Nanobody design against CDP-6-deoxy-L-threo-D-glycero-4-hexulose-3-dehydrase reductase

Target sequence: MTFTVRLLPENLEFTVEHGQTVLDAAIRQQIPFPYRCRVGACGMCLCKKLSGEVSYQLEPMLTEEEQSQGWIFSCQAYAQTHLVLTWDE

Starting nanobody, numbered sequentially rather than by an antibody scheme: DVQLQASGGGSVQAGGSLRLSCVASQNILDLLYIGWYRQVPGSQRERVALIWNQKIDYAGSVEGRFTISRDNAKNSIYLQMNNLKPEDSAVYYCRALLYGAYWGQGTQVTVSS

Predicted starting complex, target first:
Amino acid sequence: MTFTVRLLPENLEFTVEHGQTVLDAAIRQQIPFPYRCRVGACGMCLCKKLSGEVSYQLEPMLTEEEQSQGWIFSCQAYAQTHLVLTWDE
Amino acid sequence: DVQLQASGGGSVQAGGSLRLSCVASQNILDLLYIGWYRQVPGSQRERVALIWNQKIDYAGSVEGRFTISRDNAKNSIYLQMNNLKPEDSAVYYCRALLYGAYWGQGTQVTVSS
């Protein structure tokens, strides 16, 4: 099962396969995503989800408020739907 | 933090040209991408031109008329806008990505018919 991720305002798209994190898919498709630790500890892979749903294997280091505002760790997040993401706050 | 200073806006008649400049506070080779967006009042900002990973991407509405370029020695990017149309009237912004998104101040472009 494959989902599409759209980045705004860039309006660029890439695909995410089952079992890939959003970041891993982006890197393999040469989409510039910021990252450093890849484990959700440093915040470099954070972005905002404008639409769609993600899941995590382990509870993310995000407060309930941050999650409600749409923040995701792209290095740990698995797409459960098509996604629209942004780095704008 | 990345600081971005955009300039070069102005008024011009349809068919004319303008050149926008954006100076970054960091080496532009260190940025993940950098480019130009524009906004008409009441609308969302839209991508005009983007340089990322040595690739250039243009919005379809400006392709063939606008050219993005960079000068690494001056830490700058430029947008050469030719054959301007009234529809190109907007506030133009430069935007960069490093460890987050950063926007410059806008520069107004007004194209009269």

All structures and outcomes here were computed, and no affinity was measured.

Step 1. The starting design served as the first template and received Lys55→Phe in CDR2 and Tyr99→Arg in CDR3. Lys55 had only grazed target Gln30, while Tyr99 lay against target Met44. The variant was predicted to bind more weakly and was set aside. It could not be placed reliably on the target. A charged arginine may be a poor partner for methionine, but the exposed phenylalanine could also have been responsible.

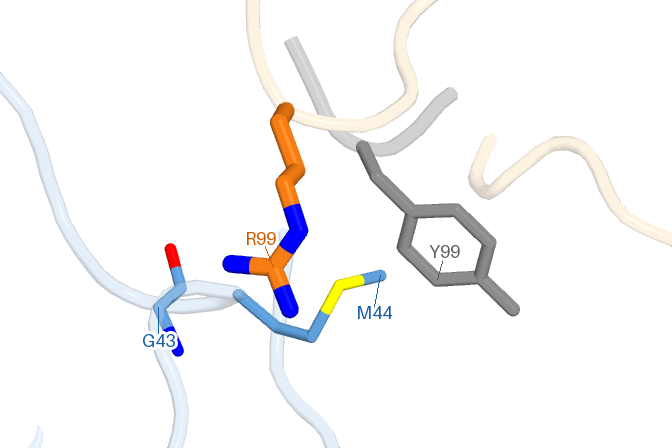
Tyr99→Arg near target Gly43 and Met44, with the old side chain in gray, the new one in orange and target residues in blue. Only one of the repeated predictions is pictured each time, with dashes for its possible hydrogen bonds; some don't hold up in repeat predictions, and the text doesn't count them.

Step 2. Tyr33→Leu in CDR1 was paired with Arg95→Pro in CDR3. Tyr33 had hydrogen-bonded to target Glu10 and rested against Pro32; Arg95 met target Pro9 and formed salt bridges with Glu10 and Asp88. The modelled interface deteriorated, so the template stayed. No dependable binding geometry emerged. Neither replacement could supply those polar interactions, and proline may also have distorted the strand leading into CDR3.

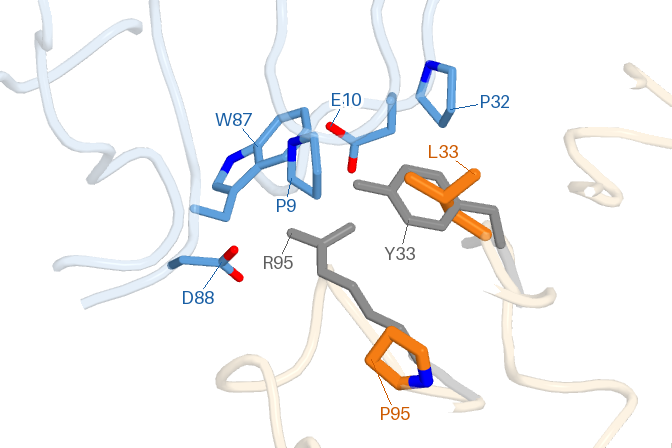
Tyr33→Leu and Arg95→Pro overlaid on the template's pose, with target Pro9, Glu10, Pro32 and Asp88.

Step 3. Both edits fell in CDR3: Leu98→Arg, at a residue that brushed target Pro34, and Ala101→Glu, at one that sat against target Trp87. Predicted binding was weaker, and the pair was dropped. The model gave no trustworthy arrangement of the complex. Glutamate would have brought negative charge close to target Asp88 and Glu89, a plausible penalty, though inseparable here from the loss of the leucine.

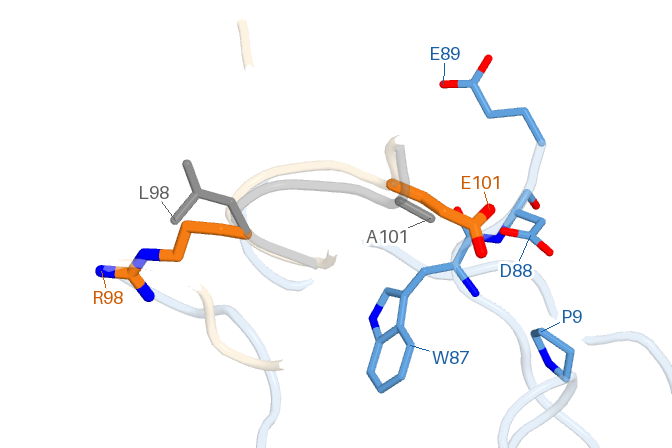
Ala101→Glu and Leu98→Arg overlaid on the template's pose, with target Trp87, Asp88 and Glu89.

Step 4. Tyr33→Phe removed the hydroxyl from the ring that bonded to target Glu10, and Trp52→Tyr shrank a CDR2 residue that covered target Ile31 and Pro32. This design was predicted to bind more tightly and became the template. Phe33 lay against target Glu10 and Trp87, Tyr52 spanned target Leu12 and Pro32, and the binder's framework Tyr37 picked up a hydrogen bond to Glu10. The rings may have fitted this largely nonpolar patch better, but the step alone could not show which edit helped.

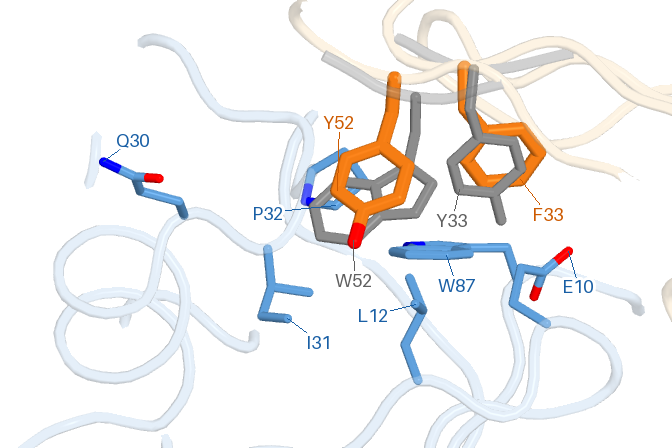
Tyr33→Phe and Trp52→Tyr among target Glu10, Leu12, Ile31, Pro32 and Trp87.

Step 5. Next came Tyr52→Val and Asn53→Lys, adjacent in CDR2. The tyrosine had bridged target Leu12 and Pro32, and the asparagine had lightly touched target Gln30. The modelled interface deteriorated sharply, and neither edit was kept. The binder's position became uncertain. Valine was probably too short to cover what the ring had, although the long, charged lysine may have contributed.

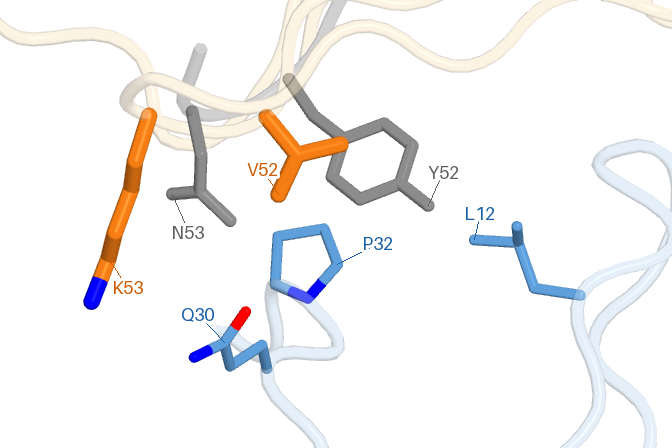
Tyr52→Val and Asn53→Lys beside target Leu12, Gln30 and Pro32.

Step 6. Tyr99→Thr was made alone, at the CDR3 residue resting on target Met44. The modelled interface improved, and Thr99 was carried forward. Threonine kept the Met44 contact, while binder Ala101 lost its contact with target Trp87. The contacts did not explain the gain; perhaps a compact side chain met the methionine with less strain on the loop.

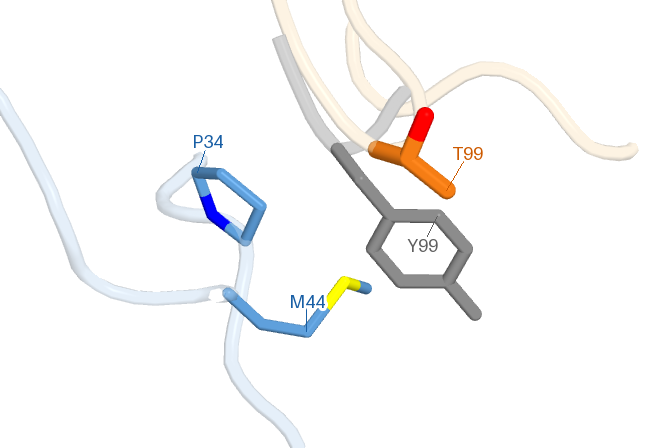
Tyr99→Thr with target Pro34 and Met44.

Step 7. Asp57→Trp enlarged a CDR2 residue at the fringe of target Leu12, and Arg95→Lys replaced the salt-bridge partner of target Glu10 and Asp88. The result was predicted to bind much more weakly and was discarded. No convincing complex formed in the model. Lysine retains the charge but lacks the broad guanidinium group that can engage carboxylates on either side. That may have mattered, as may the bulk of the tryptophan.

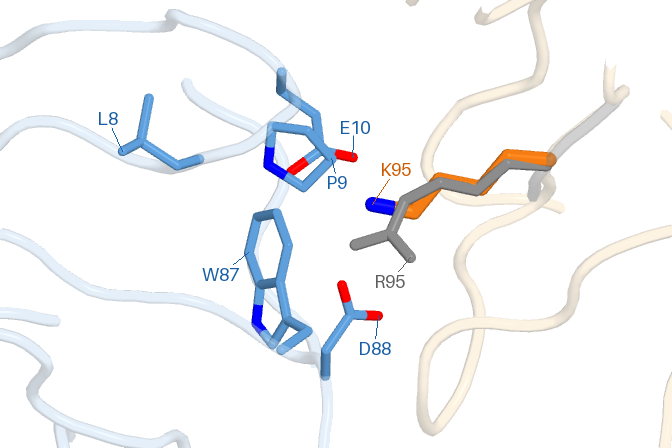
Arg95→Lys overlaid on the template's pose, with target Pro9, Glu10, Trp87 and Asp88.

Step 8. Leu97→Ile and Leu98→Ile swapped neighbouring CDR3 residues for their isomer. Leu97 had nestled among target Pro32, Pro34 and Trp87, whereas Leu98 only skimmed Pro34. Predicted binding weakened greatly, leaving the template unchanged. The variant had no well-defined placement. Since hydrophobicity hardly changed, shape was the likelier cause: isoleucine branches next to the backbone and may have forced a different loop conformation.

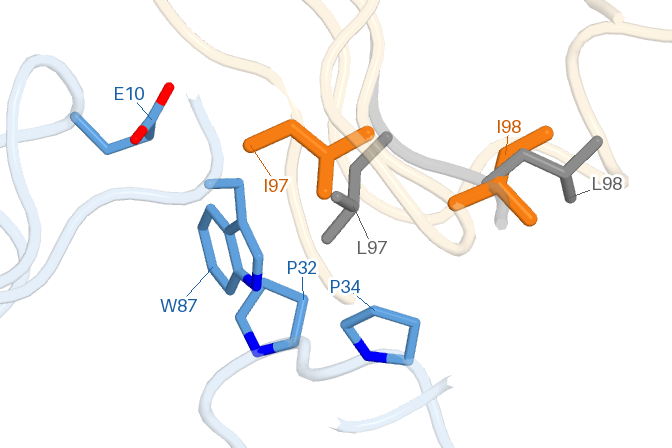
Leu97→Ile and Leu98→Ile overlaid on the template's pose, with target Pro32, Pro34 and Trp87.

Step 9. Tyr52→Thr took the ring off target Leu12 and Pro32, while Thr99→Tyr put one back beside target Met44. The modelled interface deteriorated badly, and the template was retained. How the chains would meet was unresolved. Both edits were suspect, since one undid the gain of step 6 and the other, like valine in step 5, left binder position 52 with little reach.

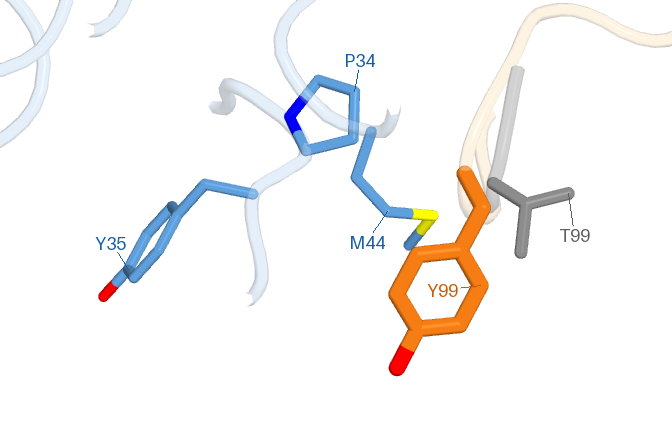
Thr99→Tyr overlaid on the template's pose, near target Pro34, Tyr35 and Met44.

Step 10. Tyr52→Trp restored the original residue where tyrosine had been contacting target Leu12 and Pro32. The variant was predicted to bind more weakly, so Tyr52 stayed. Tryptophan held both contacts and added target Ile31, so touching more of the target was not enough. The smaller ring presumably fitted more comfortably, which suggested that Trp52→Tyr had contributed to the gain in step 4.

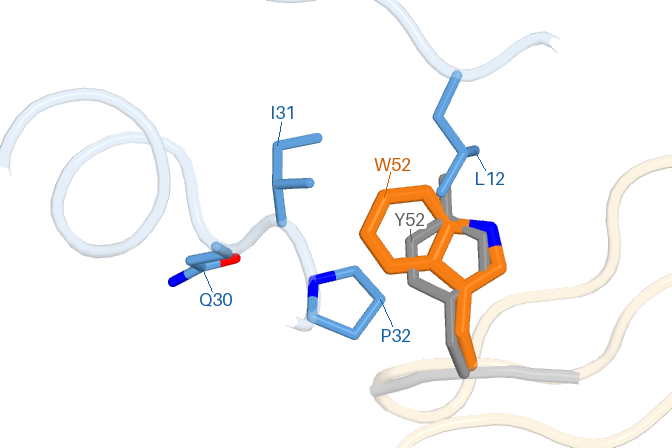
Tyr52→Trp against target Leu12, Ile31 and Pro32.

Step 11. Leu97→Trp enlarged the CDR3 side chain lodged among target Pro32, Pro34 and Trp87. The modelled interface deteriorated severely, and the edit was abandoned. The binder could no longer be positioned with confidence. Aromatic rings often stack well on prolines, but this space probably had room for a leucine and not for a rigid indole.

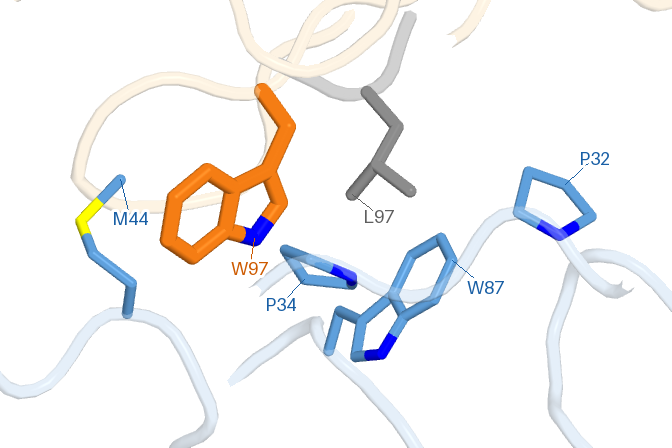
Leu97→Trp with target Pro32, Pro34, Met44 and Trp87.

Step 12. Leu98→Val shortened a CDR3 residue that had only glancing contact with target Pro34. Binding was predicted to be far weaker, and the leucine remained. Valine still grazed Pro34, but neighbouring binder Leu97 came away from target Pro32 and Pro34. The effect therefore seemed indirect. Leu98 may help shape the loop in a way that β-branched residues cannot, which would also fit step 8.

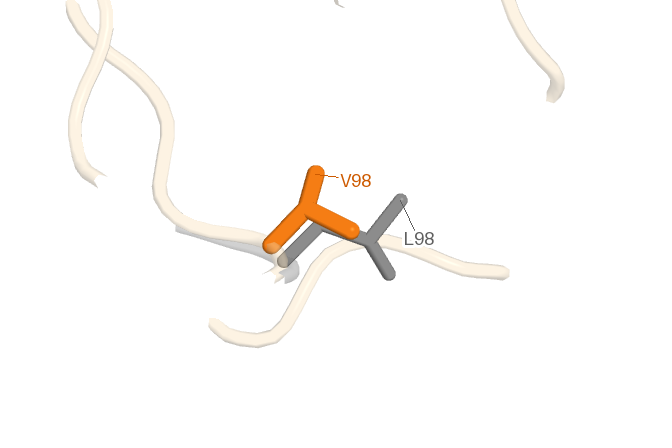
Leu98→Val, with no target residue close enough to be drawn.

Step 13. Leu50→Phe and Asn53→Asp were combined in CDR2. In this template, Leu50 lay against target Glu10 and Leu12, and Asn53 hydrogen-bonded to the backbone of target Gln30. The modelled interface deteriorated markedly, and both edits were rejected. No credible docking arrangement remained. Phenylalanine may have crowded the Glu10 site, and aspartate, lacking asparagine's amide, could not have donated a hydrogen bond to a backbone carbonyl.

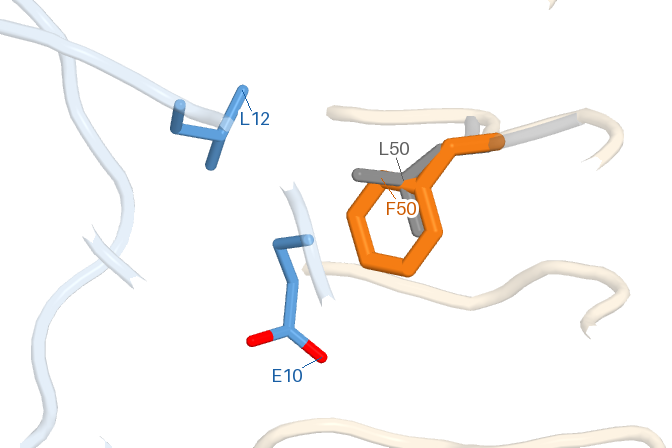
Leu50→Phe overlaid on the template's pose, next to target Glu10 and Leu12.

Step 14. Phe33→Tyr returned a hydroxyl to the CDR1 ring lying against target Glu10, Pro32 and Trp87, and Gly100→Arg added a side chain at a CDR3 position with no persistent target contact. This variant was predicted to bind much more tightly and became the template. Tyr33 kept the ring's contacts, reached target Leu12 and hydrogen-bonded to the backbone of Pro32, rather than to Glu10 as it had at the start. Arg100 only brushed target Glu89. Binder Leu32 gained contact with target Pro32, and binder Ala101 with target Trp87 and Asp88, while binder Tyr37 released Glu10 and binder Leu97 left Pro32. The new hydrogen bond was a plausible source of the gain, though arginine's charge near the acidic end of the target might also have helped.

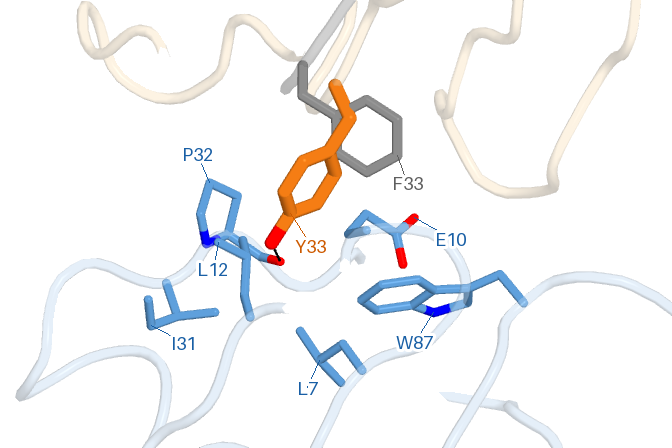
Phe33→Tyr among target Glu10, Leu12, Pro32 and Trp87.

Step 15. Tyr33→Phe, with Arg100 left in place, removed only the hydroxyl bonded to the backbone of target Pro32. Predicted binding became much weaker, so Tyr33 was kept. Phenylalanine retained target Glu10 and Trp87 but lost Leu12 and Pro32, and binder Leu32 slipped off target Pro32 and Phe33. Binder Tyr37 regained its bond to Glu10, evidently without compensating. This isolated the hydroxyl, which appeared to hold CDR1 against the target loop in this template. It also hinted that step 4 had succeeded despite its phenylalanine.

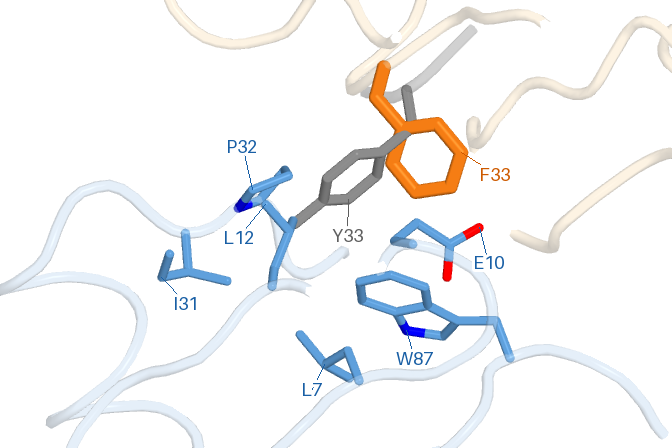
Tyr33→Phe with target Glu10, Leu12, Pro32 and Trp87.

Step 16. Tyr33→Asp and Asn53→Gln altered residues that hydrogen-bonded to the target backbone, at Pro32 and Gln30 respectively. The modelled interface deteriorated steeply, and the template held. The complex had no reliable geometry. Aspartate probably cost the ring's packing while putting negative charge near target Glu10, and the longer glutamine may have misplaced its amide.

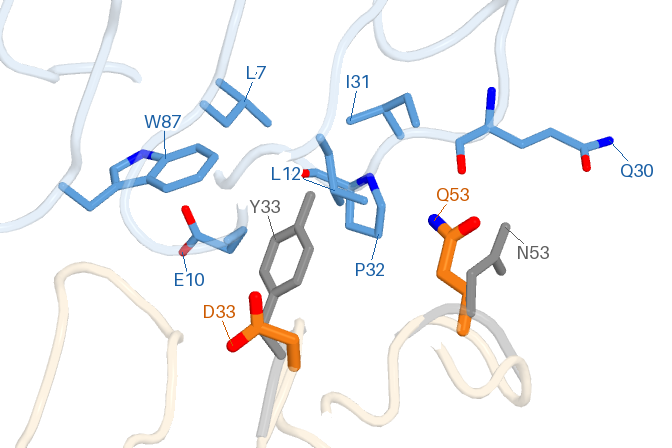
Tyr33→Asp and Asn53→Gln overlaid on the template's pose, with target Glu10, Gln30, Pro32 and Trp87.

Step 17. Gln54→Gly changed a CDR2 residue with no lasting target contact, and Thr99→Tyr enlarged the one touching target Met44. The design was predicted to bind far more weakly and was not adopted. Gly54 stayed clear of the target and Tyr99 met target Gly43 and Met44, but the whole binder shifted. Its Leu32 left target Pro32, Phe33 and Pro34 for Arg36, and its Tyr33 bonded to target Glu10. The larger residue at 99 may have displaced it, consistent with step 6, though the flexibility of glycine could have played a part.

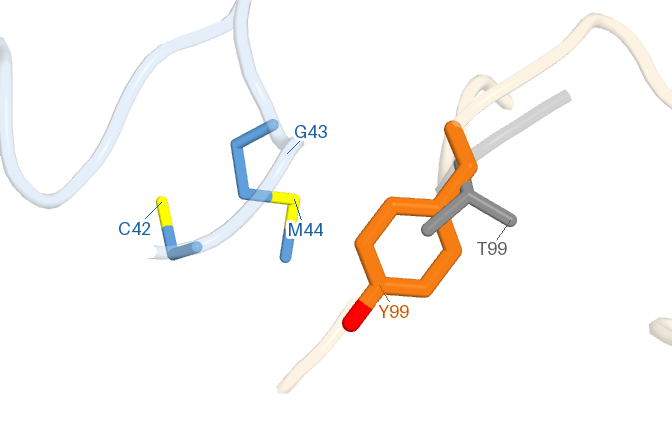
Thr99→Tyr near target Cys42, Gly43 and Met44, with the old binder overlaid on the new pose.

Step 18. Leu32→Asn put a polar side chain of similar size at the CDR1 position covering target Pro32, Phe33 and Pro34. The modelled interface deteriorated greatly, and the edit went no further. The binder moved, with Asn32 hydrogen-bonding to the backbone of target Tyr35 and touching Met44. Binder Asp30 made a backbone hydrogen bond to target Arg36, and binder Tyr33 traded its bond to the Pro32 backbone for one to Glu10. These new polar contacts apparently could not replace a leucine that anchored the pose on a hydrophobic stretch.

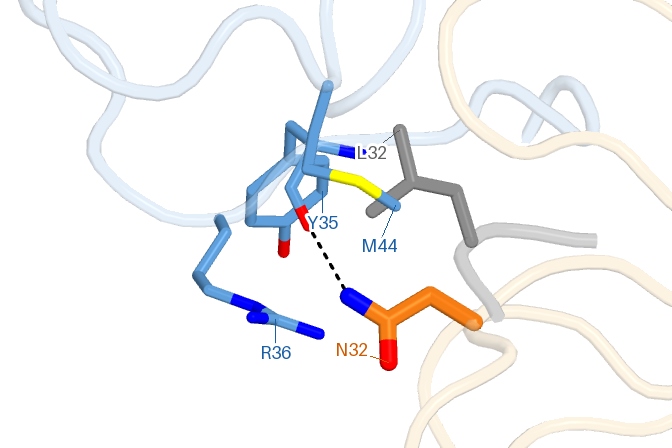
Leu32→Asn near target Tyr35, Arg36 and Met44, with the old binder overlaid on the new pose.

Step 19. Tyr33→Glu replaced the ring set among target Glu10, Leu12, Pro32 and Trp87, and Ala101→Leu enlarged the residue against target Trp87 and Asp88. Much weaker binding was predicted, and the template stood. The model found no secure placement for the variant. Glutamate probably suffered the same repulsion as aspartate in step 16, while leucine may have been too large for the alanine's space.

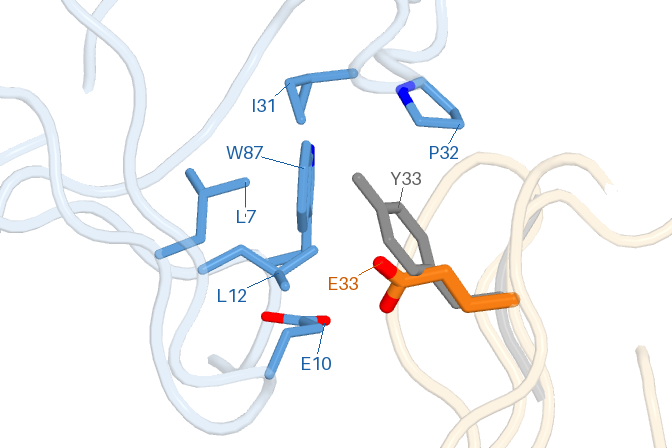
Tyr33→Glu overlaid on the template's pose, with target Glu10, Leu12, Pro32 and Trp87.

The best design overall was the template from step 14, which differed from the start by Trp52→Tyr, Tyr99→Thr and Gly100→Arg, with Tyr33 restored. Its interface was modelled with confidence, and it was predicted to bind much more tightly than the starting nanobody.

Final sequence: DVQLQASGGGSVQAGGSLRLSCVASQNILDLLYIGWYRQVPGSQRERVALIYNQKIDYAGSVEGRFTISRDNAKNSIYLQMNNLKPEDSAVYYCRALLTRAYWGQGTQVTVSS

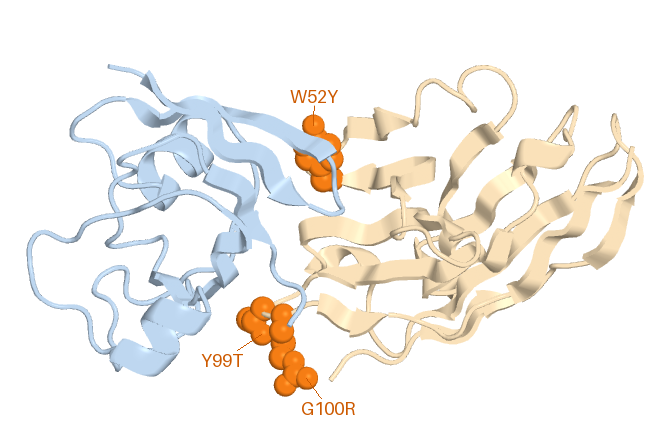
The final complex, with the target in pale blue, the binder in pale orange and the side chains that differ from the start as orange spheres.

For this target, the predictions favored closely fitted hydrophobic and aromatic side chains over the surface formed by target Leu12, Pro32 to Pro34 and Trp87. The best-supported binder choices, each tested by a single edit, were leucine at 32, tyrosine at 33 with its hydroxyl on the target backbone, tyrosine rather than tryptophan at 52, leucine at 97 and 98, and the compact threonine at 99 against target Met44.

The favored design also gave polar partners to the target's acidic residues. Binder Arg95 bridged Glu10 and Asp88, while framework Arg47 and Trp103, neither of which was varied, hydrogen-bonded to the Glu10 backbone and to Asp88 respectively. The case for binder Arg95, Leu50, Asn53, Ala101 and Arg100 was less direct, since they were changed only in pairs.

The predictions argued against a polar residue at binder position 32, extra bulk at 97 or 99 and β-branching at 98. With less certainty, they also disfavored small residues at 52 and acidic ones at 33 or 101. Additional contacts or hydrogen bonds were no guarantee of tighter predicted binding, especially when they came at the cost of CDR1's hold on the target loop around Pro32.